The target is a DUF1878 domain-containing protein from Peptostreptococcaceae.

Target sequence: MCGIDIDIMRKFDFIEFRQDLLFRNTGLDRVLFEYEITRKQYEDLKDLMNNYEVLISKNEEVNHNQFEQDIYNIVIQQSGNTYFVESLVLEFYKQEMYKEVFTSLYAHMDKRKFRSSNFNK

Starting minibinder sequence: DSELERLIERLERFASRLRDALANDPDIDVERAERLLGQRLALIYRVARALGDAERAERYRRAARALIDNPPSPALREYYREVLQAEIDEIDND

The predicted pose of the binder on its target:
Amino acid sequence: MCGIDIDIMRKFDFIEFRQDLLFRNTGLDRVLFEYEITRKQYEDLKDLMNNYEVLISKNEEVNHNQFEQDIYNIVIQQSGNTYFVESLVLEFYKQEMYKEVFTSLYAHMDKRKFRSSNFNK
Amino acid sequence: DSELERLIERLERFASRLRDALANDPDIDVERAERLLGQRLALIYRVARALGDAERAERYRRAARALIDNPPSPALREYYREVLQAEIDEIDND
């Protein structure tokens, strides 16, 4: 099969994935749909989140800026988009997935912390 | 060729599911469903062109044009004009 067939198969898989997201319609699915995340990008994101969770579980230092850069390296079309990363990690957290990534790197997004003007994190 | 014919048949079944949901499911996200419908029409057009099926290609090209010319909502107007139109133009110039 020629290169046209490979591109068509990628587009087909993308459309199938988006239809699955549309009908399942969780908060995570809406983020994946809105930011046009491919099935492969989503699998790579899950691998990255798992790798960071392992590092955190071993009490190894993790770097917020490096984490965001690692996300951008997977989802190049969203490079520099901090709102995308924050939405993604929050929706993972709501699904009980990769919770230590949220609590270690994004604790400042806790609603209780945003109620106080004297928030010191 | 038979693999591409199977792809078109699957895409047409996906379209039927989307249209049914748009007509009958009050909880469907209409904007996202309509965007996905446009993406599906463009892909069928591309596959029909690759097959040399001129009649089907023209039918789906016209269907995509109808969405661009008469978008179901203001939110979809910008999406169709910028994204769907550009994709159709790319396929036309292939």

All structures and binding changes described here are computed predictions, not measurements.

## Design 1: positions 4 and 18

When Leu4Phe and Leu18Ile are applied, binding should weaken greatly relative to the template, the best design so far, which is initially the starting sequence. In the binder's first helix, Leu4 only grazes target Asp5, while Leu18 rests against target Gln19 and Phe23. The variant cannot be placed reliably, so its contacts are unknown.

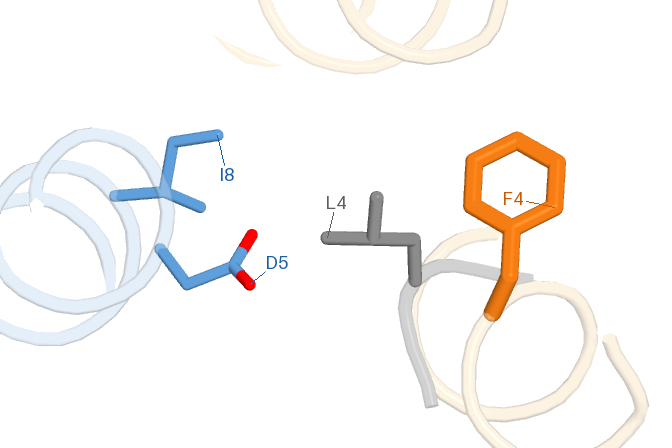
Leu4Phe overlaid on the template's pose near target Asp5 and Ile8, with the old side chain gray, the new one orange and target residues blue. In every panel, a dashed line is a polar contact in that particular model; the discussion ignores those that don't recur across predictions.

## Design 2: positions 17 and 43

The Arg17Gln, Leu43Asn variant is predicted to engage the target far less strongly than the template, and has no dependable pose. Binder Arg17 originally lies against target Phe23, and Leu43, in helix 2, against target Lys11, Phe12 and Ile15. Polar asparagine probably suits that largely hydrophobic patch poorly, though either replacement could be responsible.

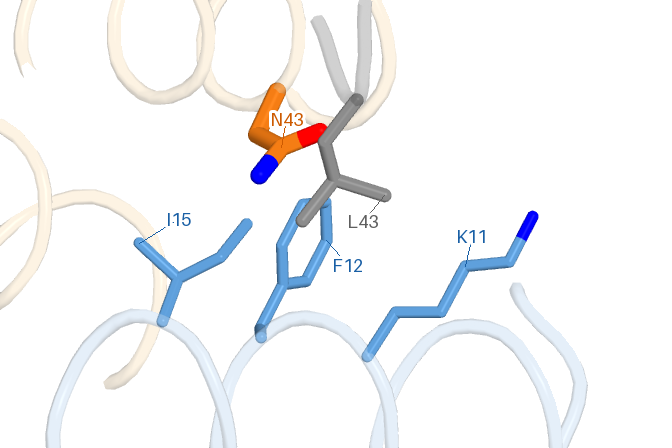
Leu43Asn beside target Lys11, Phe12 and Ile15.

## Design 3: positions 4 and 33

In predicted binding, Leu4Val with Ala33Arg is a step backward. Binder Val4 makes no steady contact, while Arg33 leans on target Leu22, which alanine hardly reached. Elsewhere, binder Phe14 loses target Glu16 and binder Leu18 loses target Gln19, so the local gain may come at the expense of helix 1.

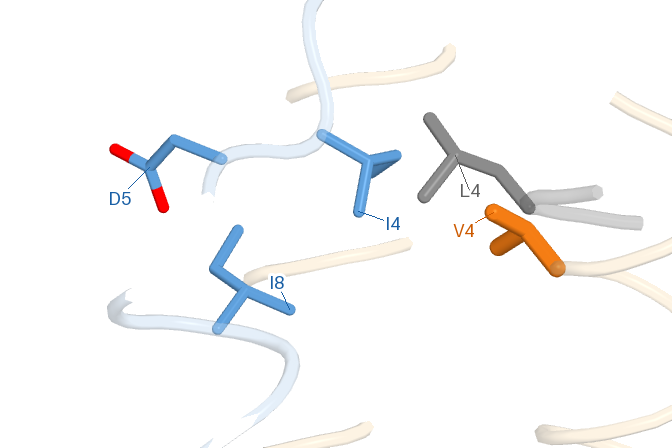
Leu4Val near target Ile4, Asp5 and Ile8.

## Design 4: positions 10 and 28

The model estimates that Arg10Tyr with Ile28Val sharply diminishes binding, leaving the binder's placement uncertain. In the template, Arg10 touches target Phe12 and forms a salt bridge with target Glu16, while loop residue Ile28 meets target Leu22. Tyrosine lacks the charge and valine has less reach, but their effects cannot be separated.

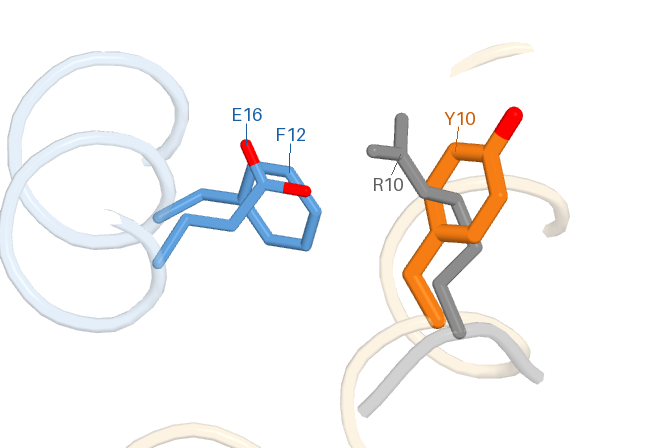
Arg10Tyr overlaid on the template's pose, with target Phe12 and Glu16.

## Design 5: positions 14, 21 and 46

Phe14Tyr, Ala21Tyr and Arg46Tyr are expected to make a looser binder. Tyr14 adds a hydrogen bond to target Glu16, while Tyr21 and Tyr46 retain contact with target Phe23 and Ile8, respectively. However, binder Leu18 loses target Gln19 and Phe23, and binder Ile28 loses target Leu22. The added bulk may hold these neighbors away.

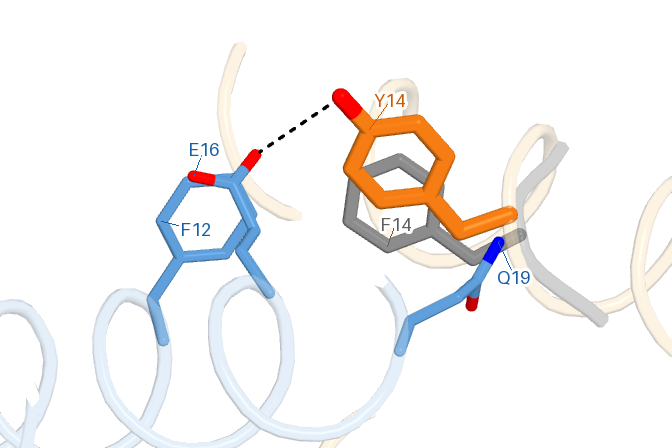
Phe14Tyr among target Phe12, Glu16 and Gln19.

## Design 6: positions 10, 14 and 46

When Arg10Ala, Phe14Leu and Arg46Tyr are applied, predicted binding stays about level, and the template is kept. Binder Ala10 still touches target Phe12 but loses the salt bridge, and Leu14 trades target Glu16 for Phe12 while keeping Gln19. Tyr46 removes a positive charge near target Lys11, so relieved repulsion may offset lost attraction.

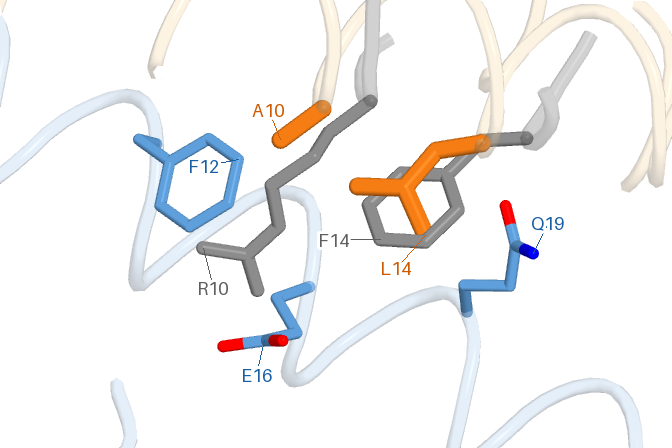
Phe14Leu and Arg10Ala with target Phe12, Glu16 and Gln19.

## Design 7: positions 39 and 50

The Gln39Asn, Ala50Arg variant is modelled as engaging the target much less strongly, with no reliable placement. Template Gln39 touches target Ile15 and hydrogen-bonds to target Arg18, whereas Ala50 has no steady partner. Asparagine, one carbon shorter, might miss that bond, although the large new arginine could also interfere.

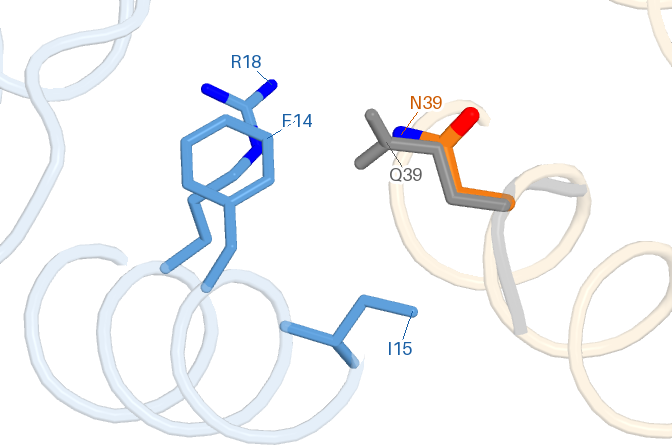
Gln39Asn overlaid on the template's pose, with target Phe14, Ile15 and Arg18.

## Design 8: positions 14 and 36

In computed binding, Phe14Trp with Leu36Ala is a large step backward. Binder Phe14 originally sits against target Glu16 and Gln19, and Leu36 against target Arg18, Gln19 and Leu22. Tryptophan may crowd one site while alanine underfills the other, but the complex is too uncertain to tell.

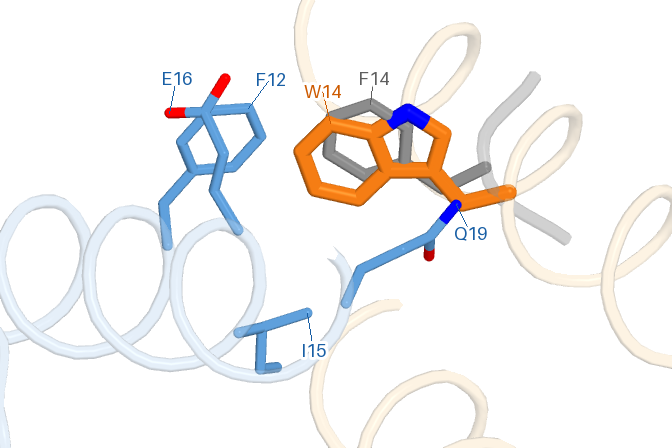
Phe14Trp near target Phe12, Ile15, Glu16 and Gln19.

## Design 9: positions 21 and 32

The model estimates that Ala21Leu with Arg32Glu greatly diminishes binding, and finds no convincing pose. Template Ala21 meets target Phe23, while Arg32 lies along target Arg30 and Phe33. Arginine offers a long chain and a flat tip for packing, which glutamate may not match; leucine's extra bulk is another possible cause.

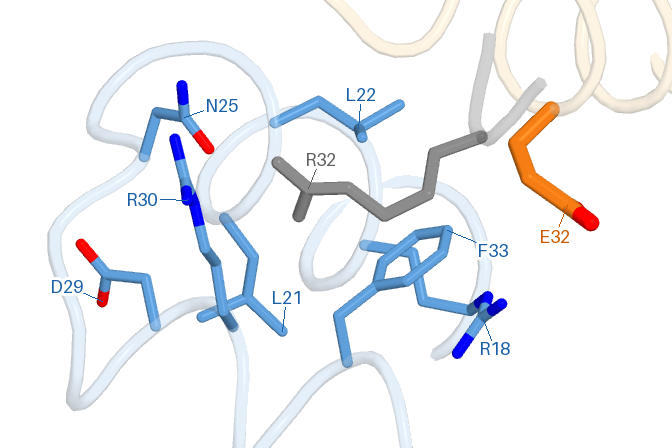
Arg32Glu with target residues including Arg18, Arg30 and Phe33.

## Design 10: positions 28 and 29

Ile28Leu and Asp29Arg are predicted to make the binder looser than the template. Both loop positions behave as before: Leu28 contacts target Leu22 and Arg29 merely brushes it. Binder Arg17 loses target Phe23 and binder Leu18 loses target Gln19, suggesting that loop changes can shift the neighboring helix.

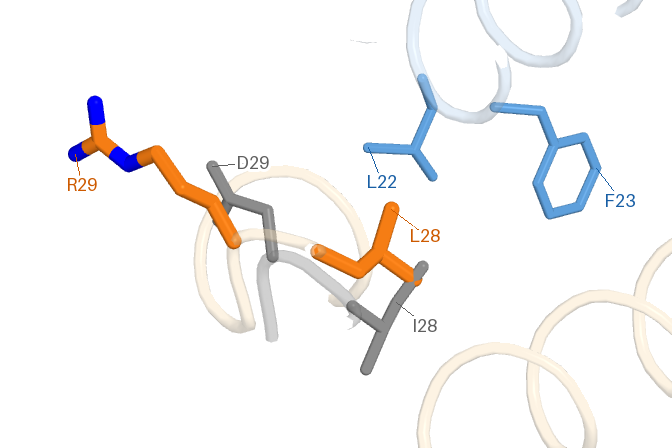
Ile28Leu and Asp29Arg beside target Leu22 and Phe23.

## Design 11: positions 7, 17 and 32

When Leu7Val, Arg17Ile and Arg32Trp are applied, binding is expected to weaken severely, and no trustworthy complex emerges. All three alter interface residues, including binder Leu7, which nestles against target Met9 and Phe12. Valine and isoleucine branch close to the backbone and favor helices less than the residues they replace, which may contribute.

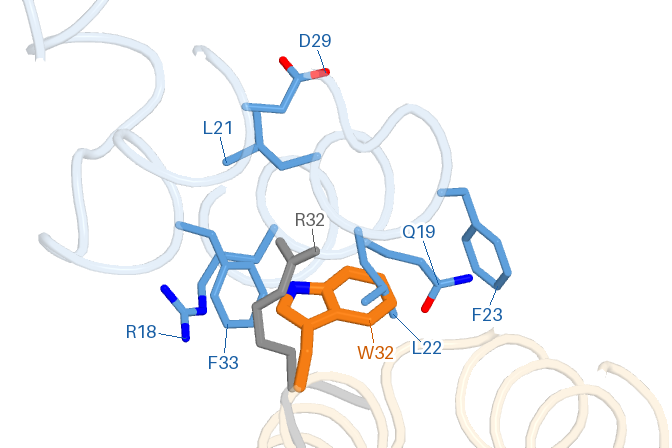
Arg32Trp overlaid on the template's pose, near target Arg18, Leu22 and Phe33.

## Design 12: positions 29 and 33

The Asp29Leu, Ala33His variant is predicted to engage the target less strongly. Both new side chains settle against target Leu22, and binder Leu11 and Val47 gain target Ile15 and Phe12, respectively. Yet binder Arg10, Phe14 and Leu18 lose their respective packing with target Phe12, Glu16 and Gln19. Those helix 1 contacts may matter more than the additions.

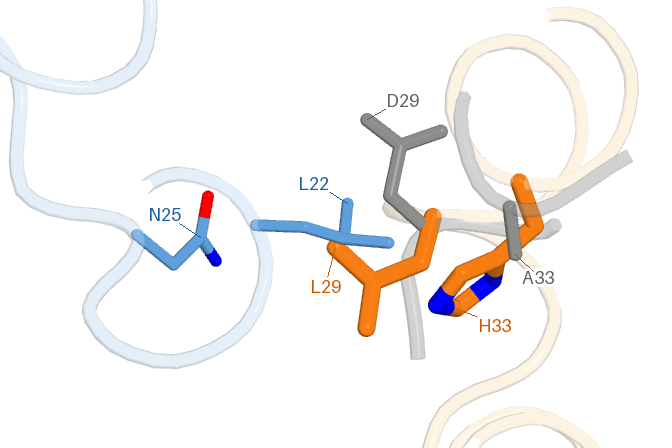
Asp29Leu and Ala33His near target Leu22 and Asn25.

## Design 13: positions 11 and 33

In predicted binding, Leu11Met with Ala33Gly is neither a gain nor a loss, so the template stays. Methionine, also hydrophobic, preserves contact with target Phe12, and glycine skims target Leu22 as alanine did. Binder Phe14 gains a backbone hydrogen bond with target Gln19, while binder Gln39 loses target Ile15.

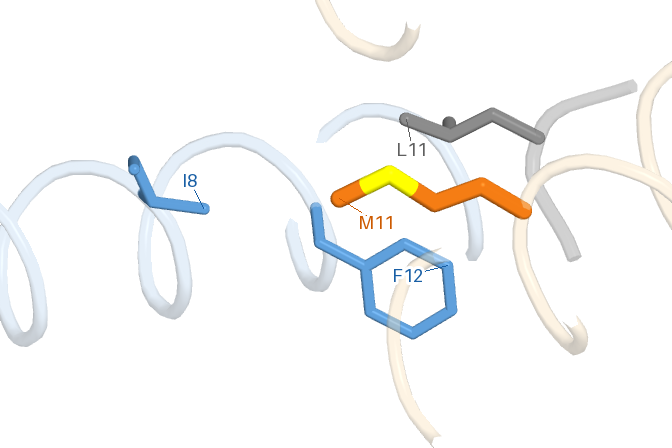
Leu11Met beside target Ile8 and Phe12.

## Design 14: positions 32, 43 and 47

The model estimates that Arg32Phe, Leu43Gln and Val47Trp greatly diminish binding, leaving the pose unresolved. Binder Val47 originally fits against target Ile8, where tryptophan may be too large. Glutamine also brings polarity to the patch around target Phe12 and Ile15, but no single cause is isolated.

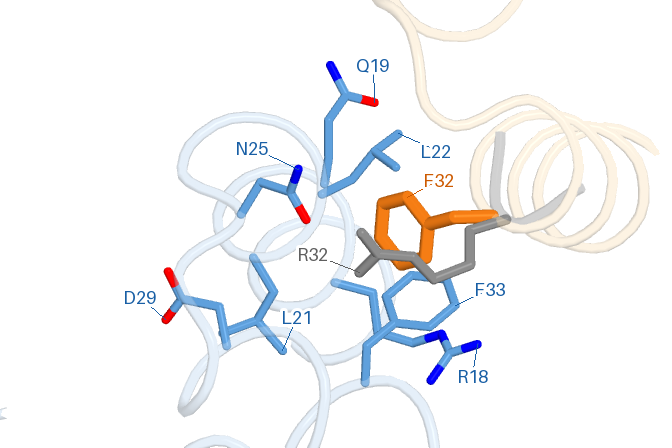
Arg32Phe overlaid on the template's pose, near target Arg18, Leu22 and Phe33.

## Design 15: positions 4, 32 and 43

Leu4Phe, Arg32Glu and Leu43Val are expected to make a far looser binder. Phe4 reaches target Met1, Gly3 and Ile4, and Glu32 forms a salt bridge with target Arg18, keeping Phe33 but losing Arg30. Binder Val43 retains only target Ile15. Lost packing, including that against target Lys11 and Phe12, plausibly outweighs the new contacts.

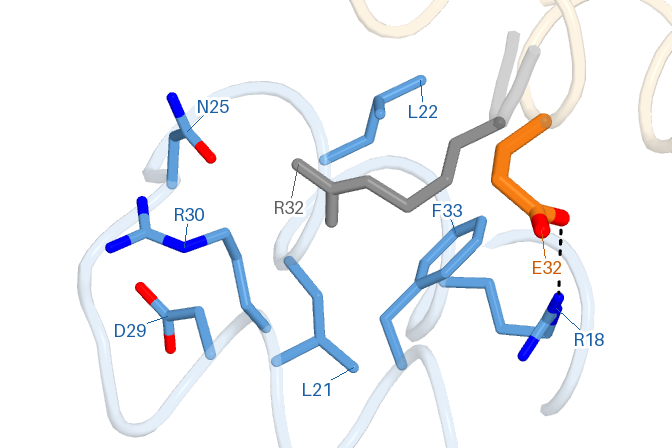
Arg32Glu amid target Arg18, Leu22, Arg30 and Phe33.

## Design 16: positions 12, 35 and 82

When Glu12Leu, Arg35Gln and Glu82Arg are applied, predicted binding strengthens greatly, and this design becomes the template. In binder helix 4, Arg82 forms a salt bridge with target Glu36, where glutamate had no steady contact. Gln35 lightly touches target Arg18 and Phe33; its predecessor had no steady partner, and removing a positive charge near Arg18 may help. Binder position 12 has no steady target contact before or after. Better charge matching is a reasonable inference, but the credit belongs to the set.

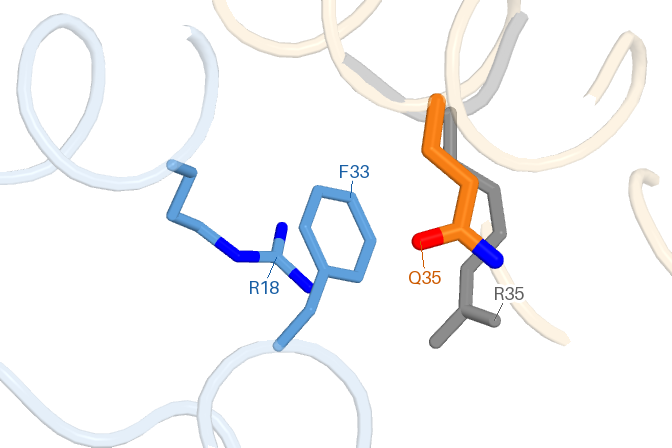
Arg35Gln beside target Arg18 and Phe33.

## Design 17: positions 6 and 36

The Arg6Glu, Leu36Val variant is predicted to engage the target more strongly than the new template, and both replacements are kept. Binder position 6 makes no steady contact either way. Val36 keeps target Arg18 and Phe33 but gives up Gln19 and Leu22, and binder Ile28 also loses Leu22. Meanwhile, binder Arg40 gains packing against target Ile15 and a hydrogen bond to target Gln19, perhaps because the smaller valine makes room.

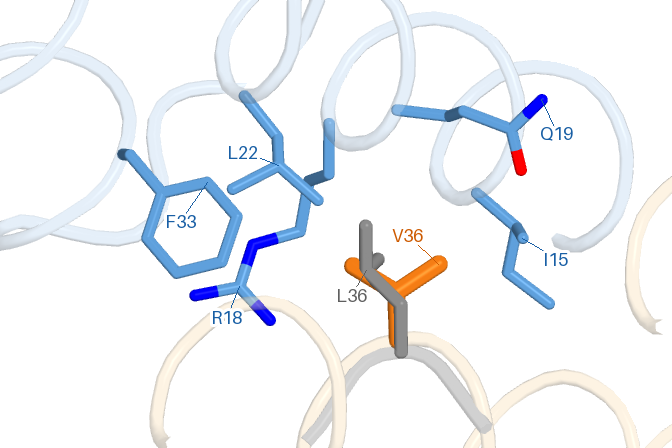
Leu36Val with target Ile15, Arg18, Gln19, Leu22 and Phe33.

## What the predictions favor

Design 17 is the best overall, with predicted binding far above the start. It carries Arg6Glu, Glu12Leu, Arg35Gln, Leu36Val and Glu82Arg.

Final sequence: DSELEELIERLLRFASRLRDALANDPDIDVERAEQVLGQRLALIYRVARALGDAERAERYRRAARALIDNPPSPALREYYRRVLQAEIDEIDND

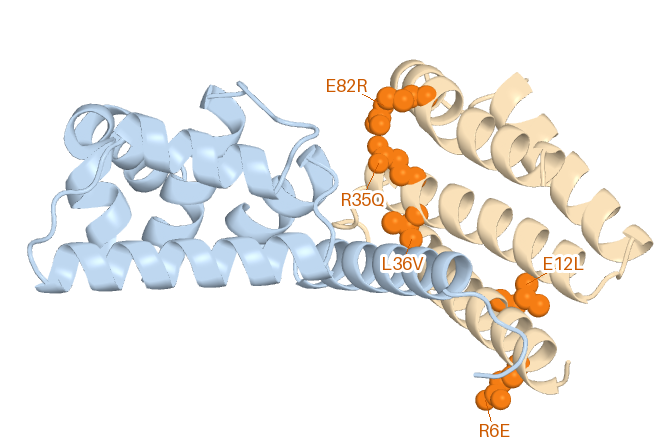
The final complex, with the target pale blue, the binder pale orange and side chains that differ from the start as orange spheres.

The predictions favor hydrophobic cover along the target's helix: binder Leu7, Leu11, Phe14 and Leu43 around target Phe12, binder Leu43 and Val47 against target Ile8, and binder Leu18 and Ala21 against target Phe23. Methionine at 11 and leucine at 14 appear tolerated in the combinations tried.

Around this core, they favor complementary polar groups. Binder Gln35, Gln39 and Tyr79 hydrogen-bond to target Arg18, and binder Arg40, beside a compact Val36, bonds to target Gln19. Binder Arg10, Arg82 and Glu87 pair with target Glu16, Glu36 and Lys11, respectively. The binder's long Arg32 spans target Leu22, Arg30 and Phe33 and hydrogen-bonds to target Asn25.

Every design replacing binder Arg32 or Leu43 is predicted to be far worse, although each carries other replacements too. The predictions also disfavor adding bulk around binder positions 21, 29 and 33, where designs with larger side chains lose helix 1 contacts or a reliable pose altogether.